Interviewer: The target is FAD assembly factor SdhE from Aliarcobacter cryaerophilus: MIVLLKKKYDDLTYSERLFVNDIFENATKEDLEVLKNIYFIDMEDIKEIFLTSPYSDDKIFLEILKDYKCK

The starting minibinder is: QSIRESLEYVKESLEELKEQLKETTDPEDRKDLKILIRYLERVIRMVEGNENLSEEEKRRALRIAGFAIIALKFKLARRHQ

This is the structural model for those sequences.
């Protein structure tokens, strides 16, 4: 389990990491609502990338994720 | 990352997705690719053509677009495990 979670964030390219880091640092609840409403996006994927990232203990983003319990 | 750099990444990703769509036969994969392609085309038009958007609104649109590209990558990989 932990190894798979690390690989999800670690499997991202440098450019991809810039985008996910920006989400983890700057996204609001409104931004996540937009993401959730994009037809193909599964919020579980967002959570899994976050939990394997260096941001995994960021209280601000963790609080936002509470509203999007694992679907 | 600057708006210019983010826009270039989104544009490059859009072209890659269009090429991927040509080779994709799974109906669910094709549906998801088409949805993202249309979304990215809209974002690019909005960022390049809509001078009423603030710099922050442009950053937000590109941030969401970039993450949507990554999320689709994982969705398709998960579907075909």
């Amino acid at each position: 389990m932990i190894v798979l979670l690390k690989k999800k964030y670690d499997d991202l390219t440098y450019s991809e990491r810039l985008f996910v880091n920006d989400i983890f640092e700057n996204a609001t609840k409104e931004d996540l609502e937009v993401l959730k409403n994009i037809y193909f996006i599964d919020m579980e994927d967002i959570k899994e990338i976050f939990l394997t990232s260096p941001y995994s203990d960021d209280k601000i983003f963790l609080e936002i994720l509470k509203d999007y319990k694992c679907k | 990352q600057s708006i210019r750099e983010s826009l270039e990444y989104v544009k490059e990703s859009l072209e890659e997705l269009k090429e991927q769509l040509k080779e994709t036969t799974d109906p669910e994969d094709r549906k998801d690719l088409k949805i993202l392609i249309r979304y990215l085309e809209r974002v690019i038009r909005m960022v390049e053509g809509n001078e009423n958007l603030s710099e922050e609104e442009k950053r937000r649109a590109l941030r969401i677009a970039g993450f949507a590209i990554i999320a689709l990558k994982f969705k398709l990989a998960r579907r075909h495990q």

Designer: All structures and binding outcomes here are predictions, with no measurements behind them.

Interviewer: What happens when the binder takes D to G at position 32, I to L at 70 and K to R at 73?

Designer: Predicted affinity falls sharply. Originally, binder D32 rests on target F40, while I70 touches target E16 and K73 forms a salt bridge with it. The mutant cannot be placed reliably, so its contacts are unknown.

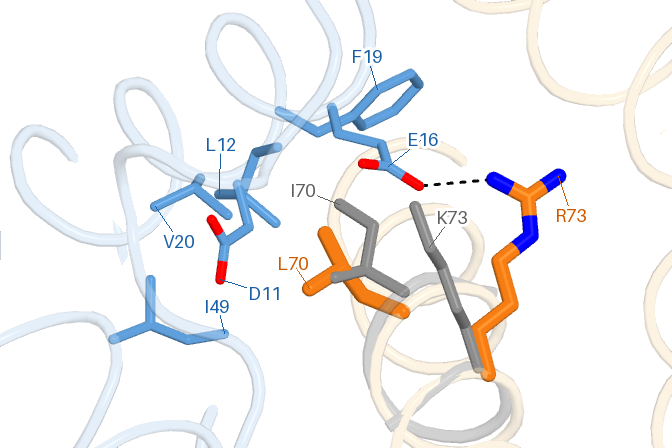
I to L at 70 and K to R at 73 near target L12, E16 and V20, with old side chains gray, new ones orange and target residues blue. Dashes in these pictures mark polar contacts in a single prediction; some don't hold up in repeat predictions, and the text doesn't count them.

Interviewer: And Q to E at position 1, D to Q at 32 and Y to W at 39?

Designer: The calculation strongly disfavors it. The original residues touch target L18 and F19, F40, and I38, respectively. No dependable complex emerges to show which mutation matters.

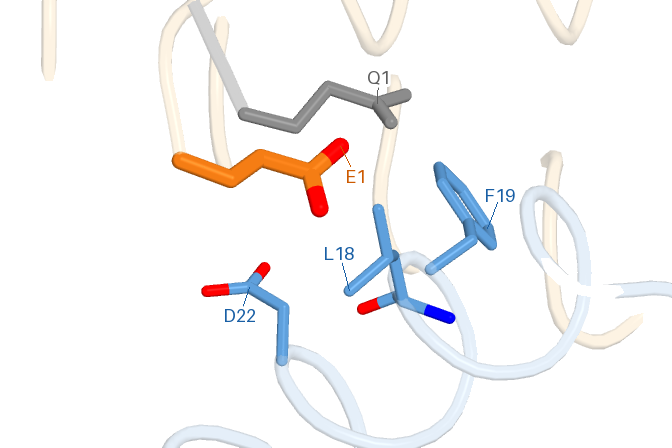
Q to E at 1 near target L18, F19 and D22.

Interviewer: What about Q to P at position 1 alone?

Designer: Predicted affinity is essentially unchanged. Proline lies against target L18 and F19 as glutamine does, suggesting that the side-chain amide is dispensable. The starting design remains the current lead.

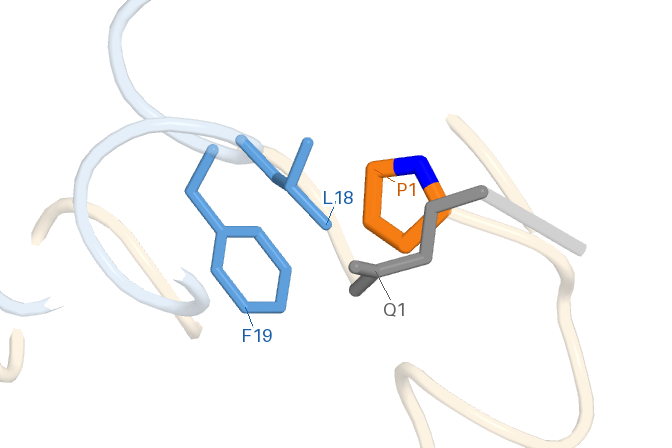
Q to P at 1 beside target L18 and F19.

Interviewer: Y to R at position 9, L to V at 36 and K to F at 73?

Designer: These are expected to reduce affinity greatly. Binder Y9 originally covers target S15 and F19, and L36 meets target F40. Phenylalanine cannot replace K73's salt bridge, but the new arrangement is too uncertain to assign blame.

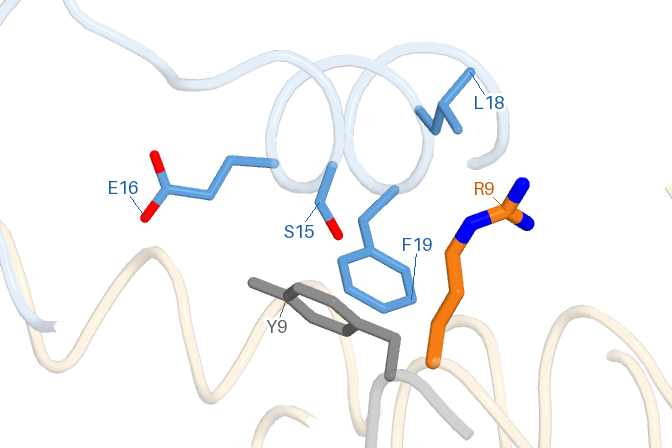
Y to R at 9 near target S15, E16 and F19.

Interviewer: How about Y to F at position 9, I to R at 35 and I to V at 70?

Designer: Predicted affinity rises, making this the current lead. Binder F9 adds target E16 to its contacts, R35 gains a hydrogen bond to target Y39, and V70 reaches target L12 and V20. Binder F67 also picks up target F24, while binder E16 and Q20 meet target L4. Better nonpolar packing may contribute, though no mutation is isolated.

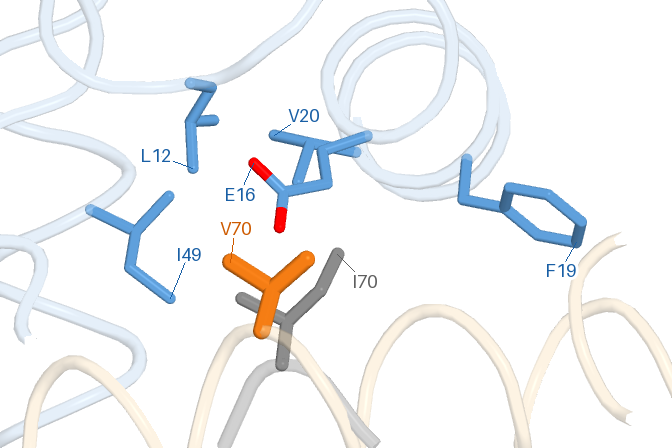
I to V at 70 among target L12, E16 and V20.

Interviewer: From there, R to W at position 35, G to V at 66 and A to I at 71?

Designer: Predicted affinity decreases steeply. W35 gives up the hydrogen bond to target Y39 but reaches I38, V66 presses on target F19, and I71 adds target D45 and I46. Binder helix 1 loses contacts with target F19 and L4, so the added bulk may shift the binder.

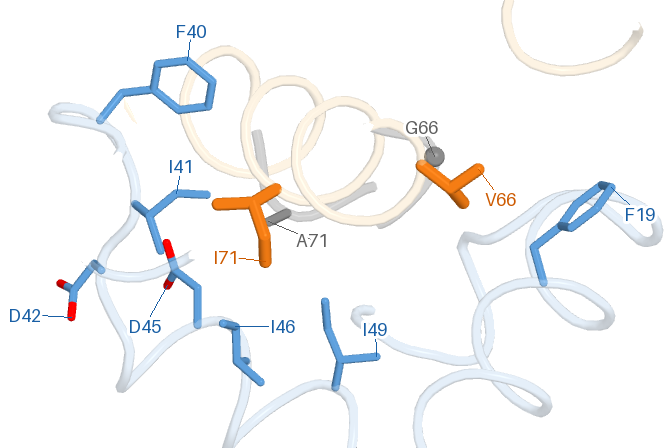
A to I at 71 and G to V at 66 near target F19, I41 and I46.

Interviewer: E to N at position 16, R to F at 63 and F to I at 74?

Designer: That mutant is heavily disfavored by the calculation, with no trustworthy bound structure. In the current lead, binder E16 touches target L4, R63 pairs with target D22 and D31, and F74 lies against a patch including target K8, E48 and I49.

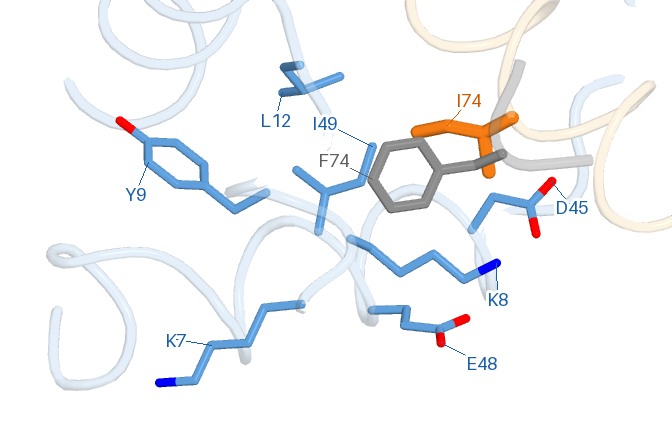
F to I at 74 near target K8, E48 and I49.

Interviewer: F to A at position 9, R to K at 63 and K to R at 73?

Designer: Predicted affinity falls a long way. Alanine removes the ring covering target S15, E16 and F19. The other mutations preserve charge, but the placement is too doubtful to tell whether their salt bridges survive.

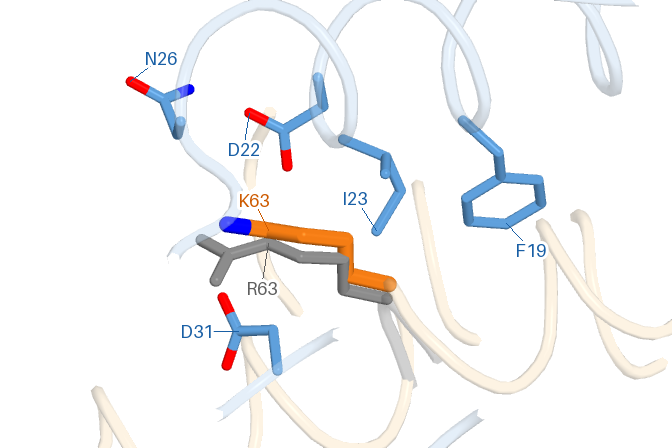
R to K at 63 near target D22, I23 and D31.

Interviewer: What of Q to N at position 20, R to V at 35 and F to W at 67?

Designer: They are expected to reduce affinity. N20 loses a hydrogen bond to target V3's backbone, and V35 loses one to target Y39. W67 stays in the hydrophobic pocket but no longer meets target V20 or F24, perhaps because the larger ring fits less well.

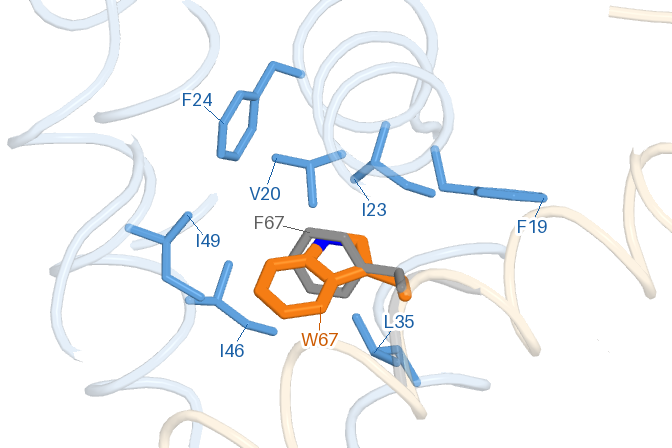
F to W at 67 among target V20, I23, F24 and L35.

Interviewer: And K to R at position 73 by itself?

Designer: Predicted affinity decreases. Arginine keeps the salt bridge to target E16 but loses lysine's packing against target L4 and K6, along with a backbone hydrogen bond to K6. Shape seems to matter here as well as charge.

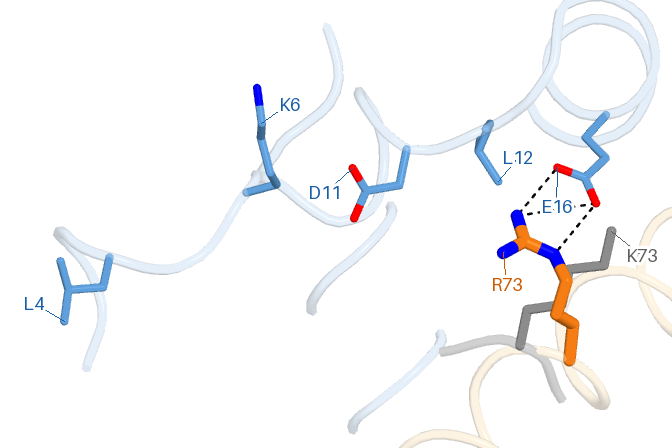
K to R at 73 near target L4, K6 and E16.

Interviewer: Q to H at position 20, D to Q at 29 and K to R at 75?

Designer: The calculation disfavors them. R75 keeps a hydrogen bond to target F40's backbone and gains a salt bridge to target D45. However, H20 loses the bond to target V3, which may outweigh that gain. Position 29 hardly engages the target either way.

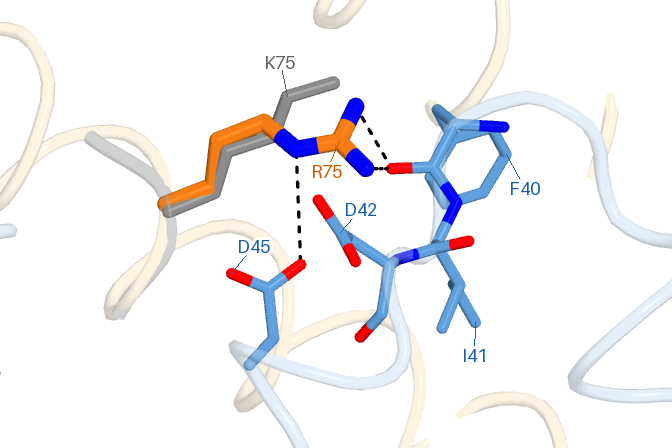
K to R at 75 near target F40 and D45.

Interviewer: What does Y to Q at position 39 do?

Designer: It increases predicted affinity and becomes the current lead. Binder Y39 touches target I38, whereas Q39 lies against target Y39. Binder L36 and I64 also gain that tyrosine, although R35 leaves it and helix 1 releases target L4. The slimmer side chain may let the helices settle around the target's ring.

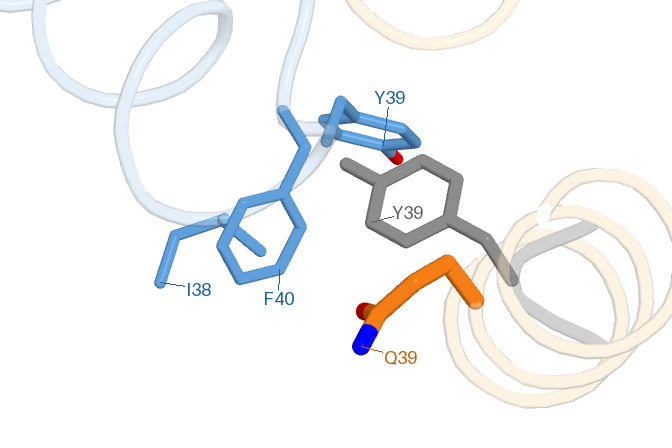
Y to Q at binder position 39 beside target I38, Y39 and F40.

Interviewer: On that background, R to M at position 35, V to L at 70 and K to L at 75?

Designer: Predicted affinity falls markedly. M35 adds target Y39 and L75 settles on target F40, but L70 loses target V20, and binder F67 loses target F24. Leucine at 70 may disturb the central packing, though it never appears alone.

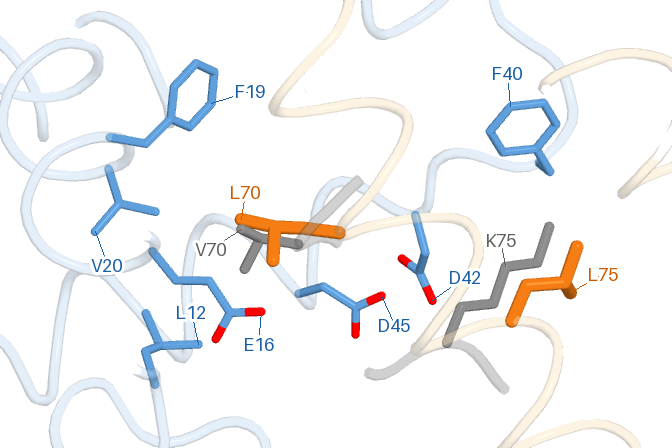
V to L at 70 and K to L at 75 near target E16, V20 and F40.

Interviewer: F to L at position 67, A to L at 68 and V to Y at 70?

Designer: The calculation strongly disfavors this mutant and finds no convincing complex. Binder F67 normally fills the pocket, with A68 against target Y39 and I41, and V70 against target E16 and V20. Shrinking the anchor while enlarging its neighbors plausibly spoils the fit.

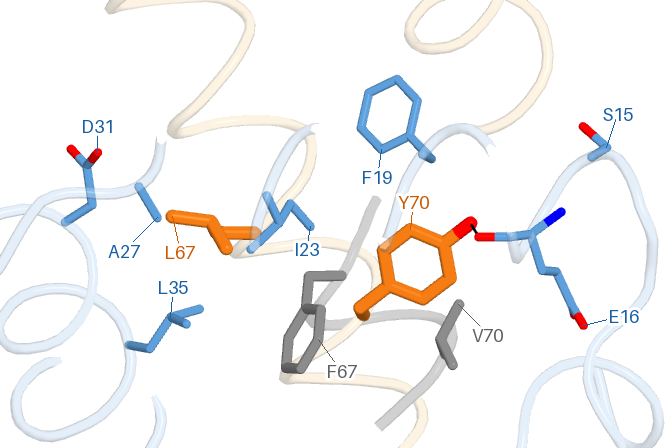
F to L at 67 and V to Y at 70 near target E16, I23 and L35.

Interviewer: R to M at position 63, A to V at 71 and R to K at 78?

Designer: These are expected to enhance affinity, and all three join the current lead. M63 gives up the salt bridge to target D22 and contact with I23, but reaches target F19, a suitable partner for methionine. V71 keeps target I41. K78 pairs with target D45 and E48 instead of D42 and D45. Their contributions cannot be separated.

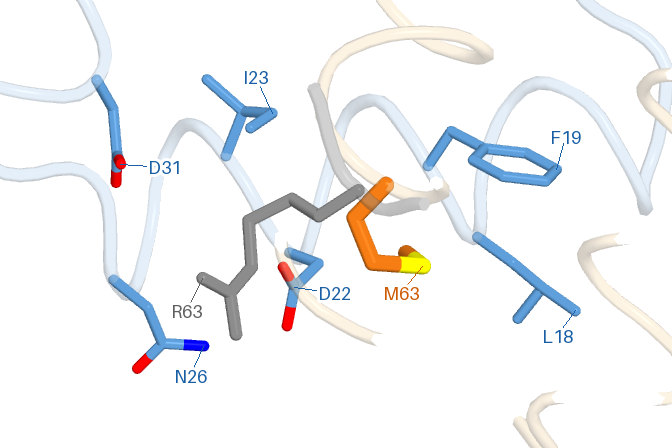
R to M at 63 near target F19, D22 and I23.

Interviewer: Q to E at position 1, L to Q at 36 and G to A at 66?

Designer: Predicted affinity decreases greatly. E1 retains target L18 and F19, Q36 only grazes target Y39, and A66 makes fuller contact with target F19. Lost nonpolar packing or crowding could contribute, but these modest changes don't explain so large an effect.

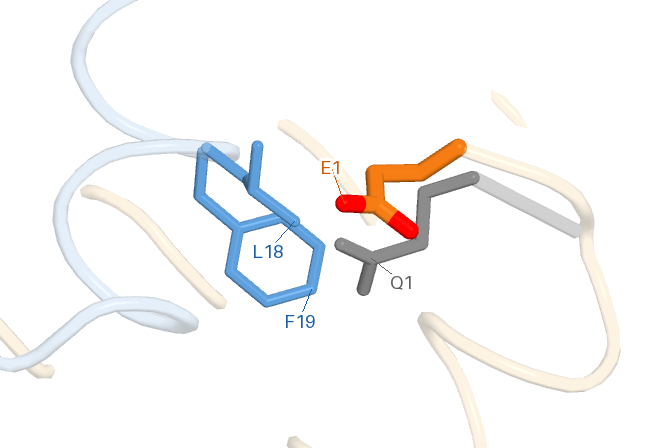
Q to E at 1 beside target L18 and F19.

Interviewer: R to K at position 60, G to W at 66 and F to E at 67?

Designer: A large fall in predicted affinity follows, without a reliable binding mode. Binder R60 originally pairs with target D31, which lysine might still do. Tryptophan probably crowds target F19, and glutamate would bury a charge in the hydrophobic pocket.

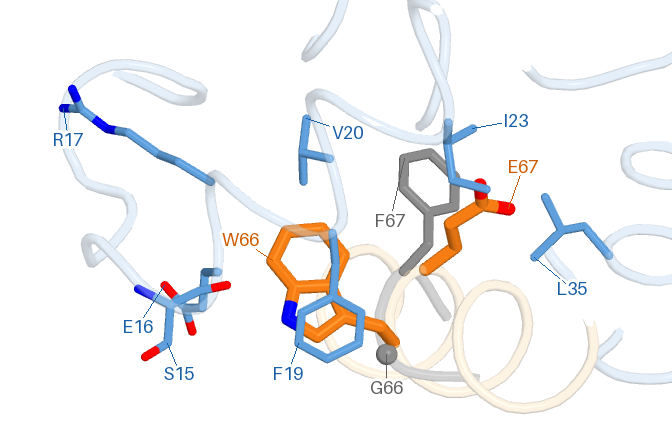
F to E at 67 and G to W at 66, laid onto the earlier design's pose, near target F19, I23 and L35.

Interviewer: Which design comes out best overall?

Designer: The current lead, carrying F9, R35, Q39, M63, V70, V71 and K78. Its predicted affinity is far above the start's, and its interface is confidently modelled: QSIRESLEFVKESLEELKEQLKETTDPEDRKDLKRLIRQLERVIRMVEGNENLSEEEKRRALMIAGFAIVVLKFKLAKRHQ

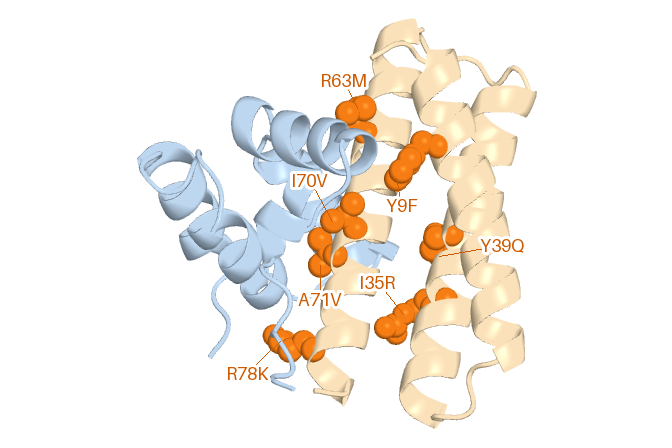
The final complex, with the target pale blue, the binder pale orange and side chains differing from the start as orange spheres.

Interviewer: What does this target want from a binder?

Designer: The predictions favor a nonpolar face on binder helix 3, centered on F67 in the pocket of target V20, I23, F24, L35 and I46. Binder I64 and F74 flank it, with compact residues at 68, 70 and 71. Binder F9 and M63 cover target F19, while L36 and Q39 meet target Y39. Around the edge, positive side chains meet target acids: R60 with D31, K73 with E16, and K78 with D45 and E48.

Single mutations support glutamine over tyrosine at 39 and lysine over arginine at 73. Less directly, the combined mutants argue against replacing F67, enlarging G66 or going beyond valine's size at 70 and 71.